The surface this binder covers is a composite of two helical stretches, a short strand and the loops beside them, mixing basic and polar side chains with a few exposed aromatic rings. It belongs to excinuclease ABC subunit C from Actinomycetes, and the sequence used may be just one domain of that protein.

Target sequence: MAFVYILECSDGSLYTGSTDRDVEHRVWQHNHDDAWAANHTRRHRPVNLVWCASVPDAGRAFALEKQIQGWSRAKKLALIDGRLEDLPALSRSRSGQTP

The binder is a 78-residue miniprotein that lays two helices against this surface.

Starting sequence: LEEELAQLAREKEAIWDRRDRGMEDLYDEFQRNLRRAERNGGSEQAVDREYDRKTERIWDRYDADYEKLMAKKKAVLQ

Modelled complex:
Amino acid sequence: MAFVYILECSDGSLYTGSTDRDVEHRVWQHNHDDAWAANHTRRHRPVNLVWCASVPDAGRAFALEKQIQGWSRAKKLALIDGRLEDLPALSRSRSGQTP
Amino acid sequence: LEEELAQLAREKEAIWDRRDRGMEDLYDEFQRNLRRAERNGGSEQAVDREYDRKTERIWDRYDADYEKLMAKKKAVLQ
């Protein structure tokens, strides 16, 4: 089992990551561990966990992480806020056939 | 002062938009490169590493723009 997460940084940016370990420990690393934090999160501390999801394995977590990294801020905010109805605007244009 | 703060707000929004555009384009490029590697037996690890490098460059450009904006804000507030 692995996780994909979104952090809100002190500058308001939304940073996407993944981990096959404890998400809370990974967030602690971003805030306190200069060797294991990303350059961006280290520069804009404190960072806070604002969204998290589990996936079956690390490969799927890695794929989902990159997909979300490619999303606009507005789309990430919709996900964070649970406004899943706004997300299918892109999916409905590709999947406007039967369920 | 009020006019200058409005300009800073517009610059901040432009910085966000540039980052978002860059990442959307990079993800599309990444998907194309993955499909090509999968079809041709190329290295998916190399494609992943290139994506990670380019993502970091996009954040570096964002950080540089943000730093300039904060310097302007400091000057306006003095």
């Amino acid at each position: 089992m692995a996780f994909v997460y979104i952090l809100e940084c002190s500058d308001g940016s939304l940073y996407t990551g993944s981990t096959d370990r404890d998400v809370e420990h990974r967030v602690w690393q971003h805030n306190h561990d200069d060797a294991w934090a990303a350059n961006h999160t280290r520069r804009h501390r404190p960072v806070n966990l604002v969204w998290c999801a589990s996936v079956p394995d690390a490969g799927r977590a890695f794929a989902l992480e990159k997909q979300i990294q490619g999303w606009s801020r507005a789309k990430k905010l919709a996900l964070i806020d649970g406004r899943l109805e706004d997300l299918p605007a892109l999916s409905r244009s590709r999947s406007g056939q039967t369920p | 002062l009020e006019e200058e703060l409005a300009q800073l707000a517009r610059e901040k929004e432009a910085i966000w938009d540039r980052r978002d555009r860059g990442m959307e384009d990079l993800y599309d490029e990444f998907q194309r490169n993955l499909r090509r590697a999968e079809r041709n037996g190329g290295s998916e690890q190399a494609v992943d590493r290139e994506y990670d490098r380019k993502t970091e460059r996009i954040w570096d450009r964002y950080d540089a723009d943000y730093e300039k904006l904060m310097a302007k804000k400091k000057a306006v507030l003095q």

Nothing here has been measured; structures and outcomes alike are computed predictions. Each mutant is built on and compared with the working design, the best so far, which at first is the starting sequence.

We begin on the binder's first helix with M23→D and F30→M. M23 rests against target Q69, and F30 against target K66. This variant is predicted to be a far weaker binder than the working design, and it has no reliable placement on the target. Putting a charge where methionine was packed may be costly, but the two changes cannot be separated here.

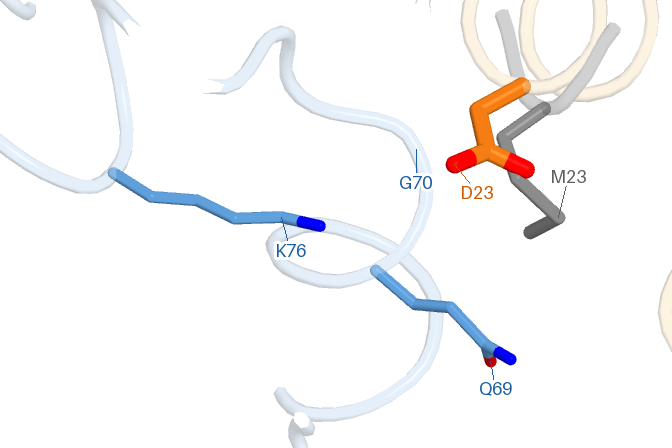
M23→D near target Q69, G70 and K76, with the old side chain in gray, the new one in orange and target residues in blue. Dashes in these pictures mark polar contacts in a single prediction; the text counts only contacts that most of the models share.

On the second helix, the binder is changed by W59→I and Y62→D. W59 lies against target S13 and H40, while Y62 touches target D11 and H40 and hydrogen-bonds to D11. What follows in the prediction is severe impairment, with no convincing bound arrangement. Both rings are gone, and the new aspartate would plausibly be repelled by target D11.

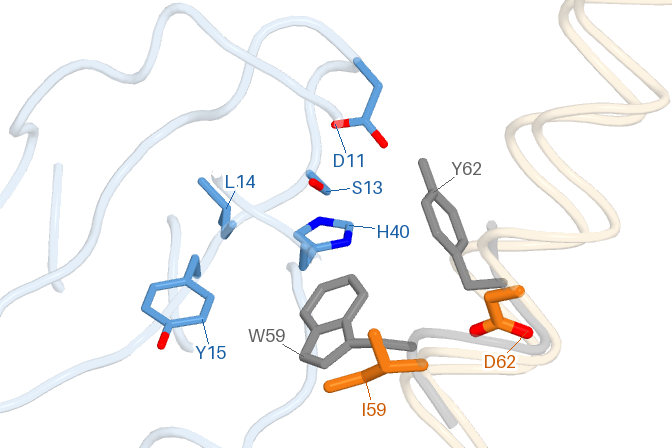
W59→I and Y62→D with target D11, S13, L14, Y15 and H40.

Next come D20→T and E24→D. D20 sits against target S72 and hydrogen-bonds to the backbone of R73, whereas E24 only grazes target G70. If these changes are made, the binder is expected to bind worse. T20 still meets S72 but loses the backbone bond, and D24 makes no lasting contact. Binder R19 gains bonds to the target backbone at Q69 and W71, apparently too little to offset that loss and some looser packing elsewhere.

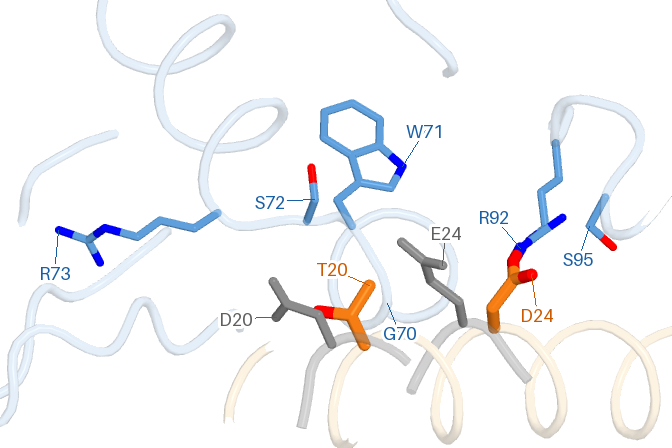
D20→T and E24→D beside target G70, W71, S72 and R73.

W16→H and W59→M replace both of the binder's interface tryptophans, the former lying on target G12 and R73, the latter on target S13 and H40. The pair badly compromises predicted affinity, leaving the complex ill defined. Smaller side chains probably cannot cover the same surface, though either site could be responsible.

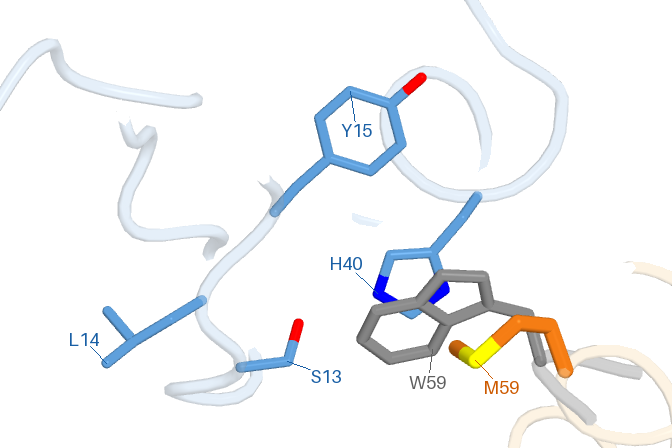
W59→M, laid onto the earlier design's pose, with target S13, L14, Y15 and H40.

D20→H and D63→H exchange aspartates for histidines. D20 holds the backbone of target R73, and D63 hydrogen-bonds to target H40 and H44 while forming a salt bridge with R43. Carrying both, the binder forms a modelled interaction far weaker than the working design's. No trustworthy geometry emerges, but a bulkier, mostly neutral ring seems a poor substitute for a carboxylate among these hydrogen-bond donors.

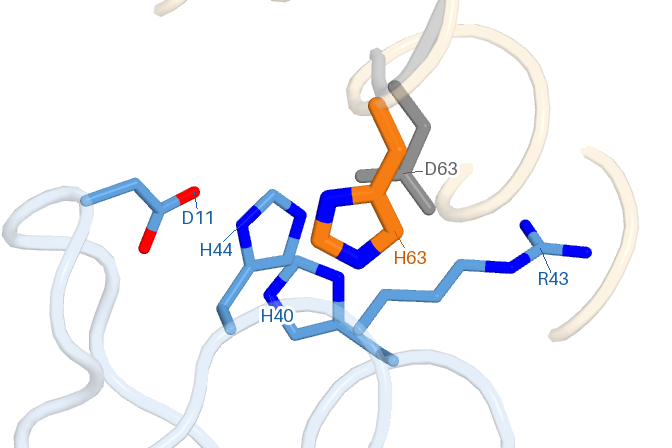
D63→H, laid onto the earlier design's pose, with target D11, H40, R43 and H44.

Another mutant combines D20→P, at the contact with target S72 and R73, with Y27→I, where the tyrosine spans target K66, Q67 and G70. It is computed to be a much weaker binder, with no settled position on the target. Proline lacks the amide hydrogen a helix needs and may distort the first helix, while isoleucine lacks the tyrosine's reach.

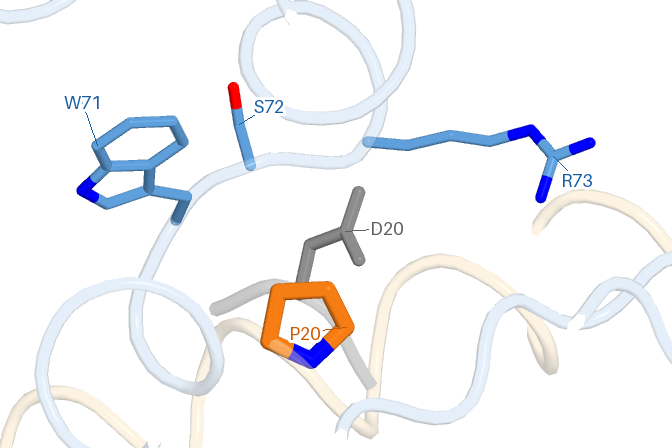
D20→P next to target W71, S72 and R73.

Now the binder is changed by E24→K, at the glancing contact with target G70, and Y62→L, at the ring that meets target D11 and H40. The predicted consequence is impaired binding. K24 remains peripheral, and L62 only brushes D11 and H40. Losing the tyrosine's packing and hydrogen bond is the likelier cause, despite new contacts from binder R19 and E56.

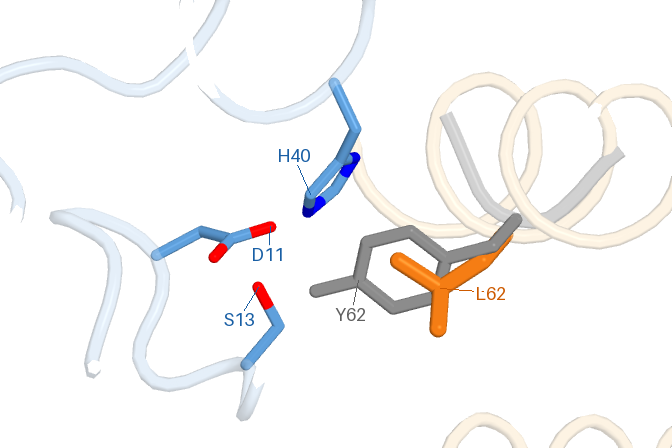
Y62→L with target D11, S13 and H40.

Y62→F removes the hydroxyl directed at target D11, and D63→Q removes the charge lying among target H40, R43 and H44. With both made, the binder is expected to bind far worse, and it cannot be docked with any certainty. Since a ring remains at binder position 62, I suspect this patch depends on polar partners as well as shape.

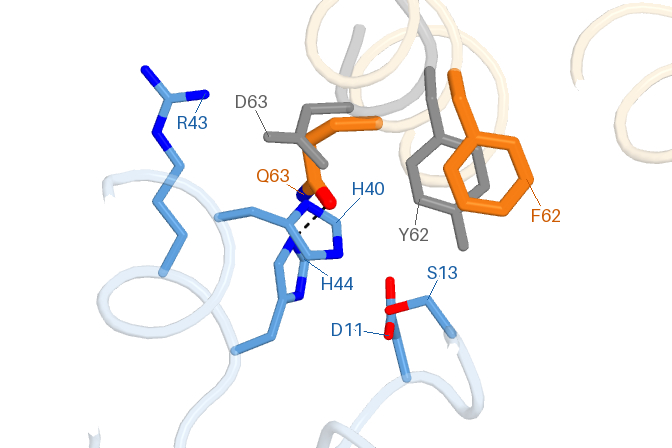
Y62→F and D63→Q with target D11, S13, H40, R43 and H44.

D52→M and Y66→W lie toward opposite ends of the second helix's contact face. D52 forms a salt bridge with target K66, and binder Y66 rests on target D11 and H44. Together the changes boost predicted affinity, and this mutant becomes the working design. M52 nestles against target F62, K66 and Q69, binder D48 takes over the salt bridge, and W66 keeps the tyrosine's partners. Either the added nonpolar packing or the larger ring could explain the gain.

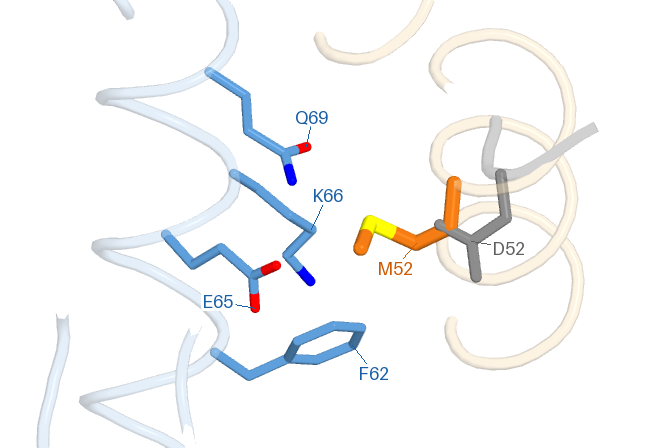
D52→M among target F62, E65, K66 and Q69.

On that background come D48→F and W66→F. D48 touches target F62 and pairs with target K66, while W66 covers target D11 and H44. The modelled interaction is much weaker than the working design's, and its geometry is unresolved. With binder D52 already gone, replacing D48 may leave the target lysine without an acidic partner, although the smaller ring at binder position 66 could also matter.

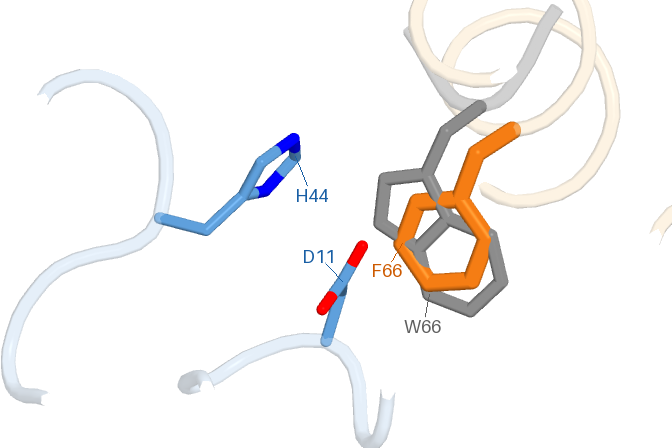
W66→F beside target D11 and H44.

Q31→L alters a residue with no persistent target contact, and M52→D reverses the change that packs against target F62, K66 and Q69. This variant is predicted to bind about as well as the working design, which stays as it is. L31 remains unengaged, and D52 reclaims the salt bridge from binder D48. The two arrangements around the lysine seem roughly equivalent, which hints that W66 supplied the earlier gain.

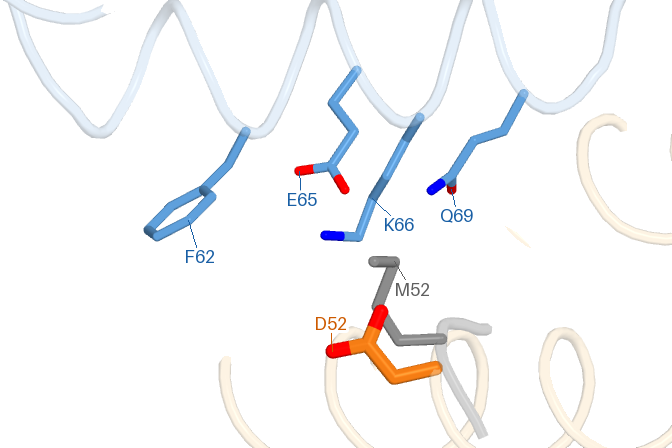
M52→D among target F62, E65, K66 and Q69.

The binder is next changed by W59→R and D63→S. W59 now lies across target S13, L14, Y15 and H40, and D63 bonds to target H40 and H44 while touching R43. Computed binding falls steeply, and no credible complex forms. Arginine presumably cannot reproduce the broad indole face, nor serine the reach and charge of aspartate.

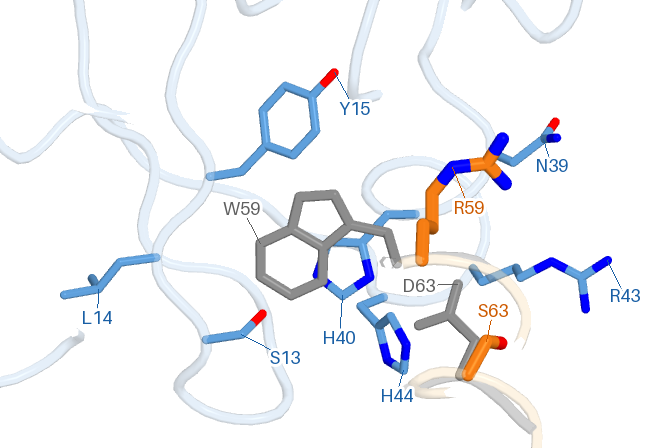
W59→R and D63→S, laid onto the earlier design's pose, with target S13, Y15, H40, R43 and H44.

Consider E38→R with Y51→A. E38 has no regular partner on the target, whereas Y51 leans on target K66 and hydrogen-bonds to its backbone. If both are changed, the binder is expected to bind far worse. R38 stays unengaged, and A51 touches target F62 instead. Binder F30 and T55 gain contacts nearby, while binder W16 and D20 lose packing on target R73 and S72, so the tyrosine may help set how the whole binder sits.

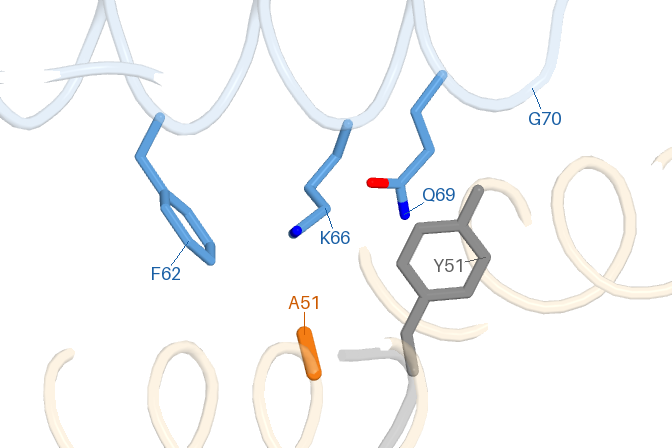
Y51→A with target F62, K66, Q69 and G70.

W16→L shrinks a side chain resting on target R73, and T55→H enlarges one that scarcely reaches target Q69. The combination raises predicted affinity and becomes the working design. L16 has no stable contact, but H55 fits against target Y15 and Q69 and hydrogen-bonds to the glutamine. The binder shifts, its Y51 and E56 bonding to target Q69 and N39, while its M23 leaves Q69 and its Y27 leaves target G70. The histidine filling a gap is an attractive explanation, though neither change is tested alone.

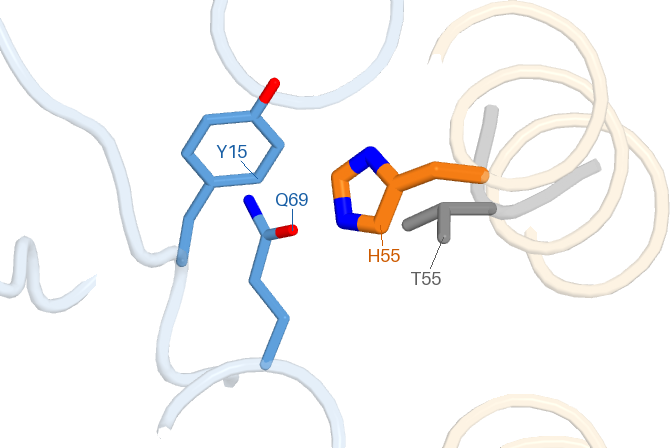
T55→H with target Y15 and Q69.

E56→Q and D60→S neutralize acids a helical turn apart. Both hydrogen-bond to target N39, and D60 also forms a salt bridge with target R43. Carrying these changes, the binder has a far weaker modelled interaction and no dependable binding mode. This part of the target probably favors negative charge opposite its arginine.

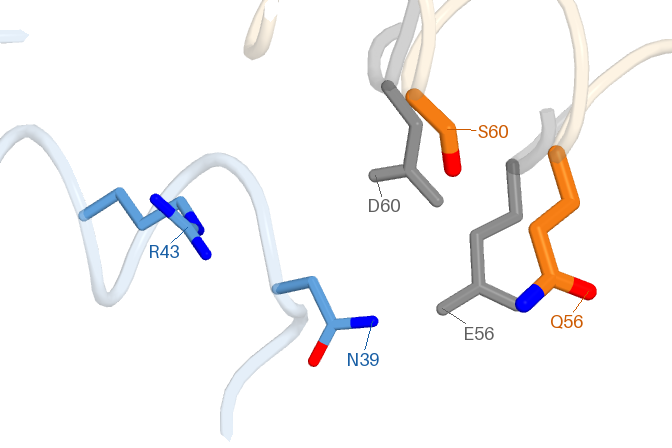
E56→Q and D60→S facing target N39 and R43.

F30→Y adds a hydroxyl to the ring on target K66, and D60→Y puts a ring in place of the acid engaging target N39 and R43. The variant is predicted to be a weaker binder than the working design. Y30 keeps its contact, but Y60 finds no steady partner, and the salt bridge from binder D48 to target K66 also goes. Losing the carboxylate at position 60 seems the more likely cause.

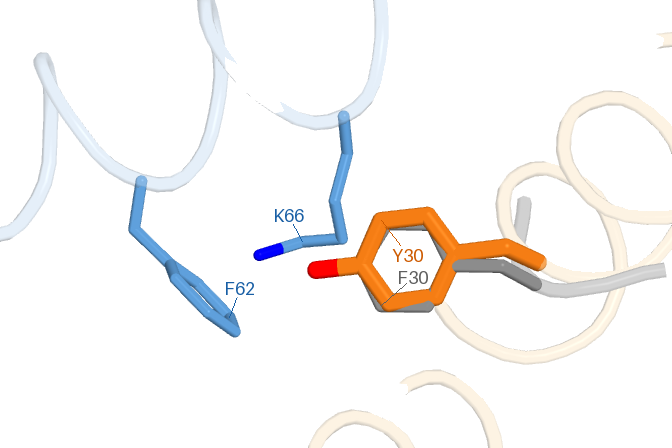
F30→Y near target F62 and K66.

The binder is then changed by E13→Q, which has no consistent target contact to start with, and F30→M, at the contact with target K66. Predicted binding shows essentially no net effect, and neither change is kept. Q13 stays free, and M30 still lies along the lysine. Position 30 evidently need not be aromatic, which casts suspicion on M23→D in the first mutant, although the background has since changed.

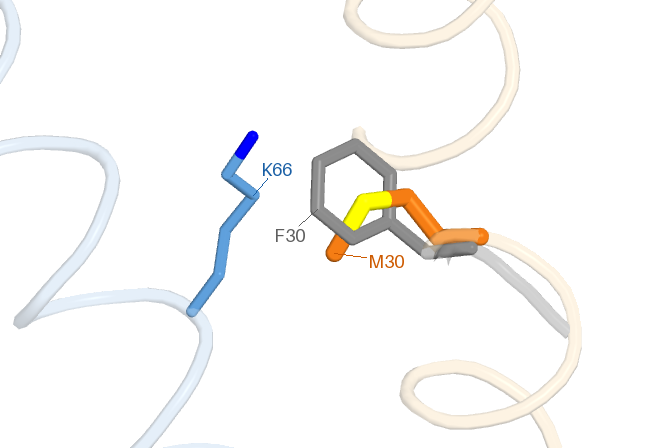
F30→M beside target K66.

D48→E lengthens the acid that touches target F62 and pairs with target K66, while D60→N turns the partner of target N39 and R43 into an amide. With these made, the binder is expected to bind much worse. E48 still touches F62 and N60 hydrogen-bonds to R43, but neither forms a salt bridge, and binder W59 slips off target Y15. Both charge and its exact placement appear to matter.

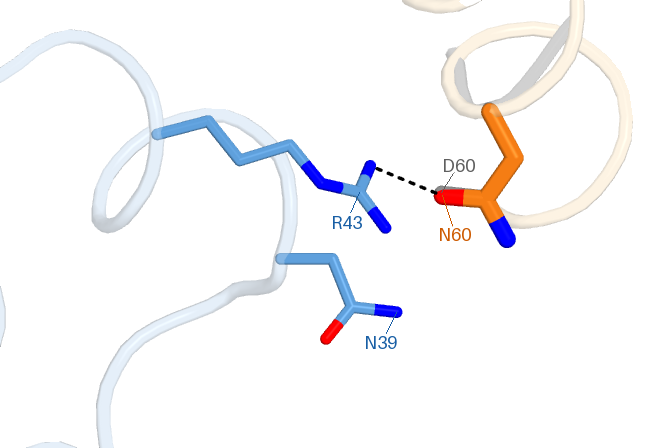
D60→N with target N39 and R43.

R19→V replaces an arginine that just skims target S13, and W66→Y replaces a tryptophan that by now has no steady hold on the target. The pair boosts predicted affinity and is carried forward. V19 makes no regular contact, but Y66 settles on target D11 and H44. Binder K12 also bonds to the backbone of target D11, and binder L16 and D20 pack against target S13 and R73. Perhaps the smaller side chains let the shifted binder sit closer, so the preferred ring at position 66 may depend on the pose.

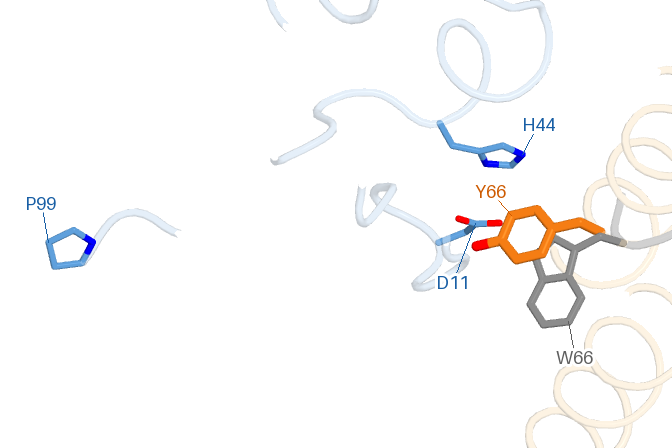
W66→Y with target D11, H44 and P99.

That mutant is the best of the run, with a confidently modelled interface and far better predicted binding than the start. Its net changes are W16→L, R19→V, D52→M and T55→H.

Final sequence: LEEELAQLAREKEAILDRVDRGMEDLYDEFQRNLRRAERNGGSEQAVDREYMRKHERIWDRYDADYEKLMAKKKAVLQ

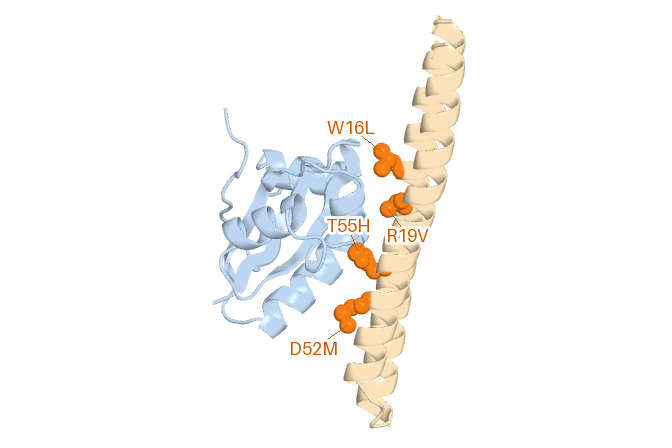
The final complex, with the target in pale blue, the binder in pale orange and side chains that differ from the start as orange spheres.

What the predictions favor against this target is a second helix presenting both rings and acids, though the paired changes make each assignment an inference. The rings are tryptophan at 59 over target S13, Y15 and H40, tyrosine at 62 bonding to target D11, and tyrosine at 51 with histidine at 55 around target Q69. In the final pose, tyrosine at 66 covers target D11 and H44. The acids are aspartates at 60 and 63 facing target R43, with D63 also bonding to target H40 and H44, supported by E56 at target N39. Target K66 appears to want a well-placed aspartate, from binder position 52 or, when methionine sits there, from 48.

On the first helix, the predictions favor aspartate at 20 for the backbone of target R73, tyrosine at 27 across target K66 and Q67, and a nonpolar side chain such as phenylalanine or methionine at 30. Positions 16 and 19 can take smaller aliphatic residues. The changes to avoid are those that shrink the central aromatics, neutralize or displace the interface carboxylates, or put proline within the helix, and probably an acid at 23 as well.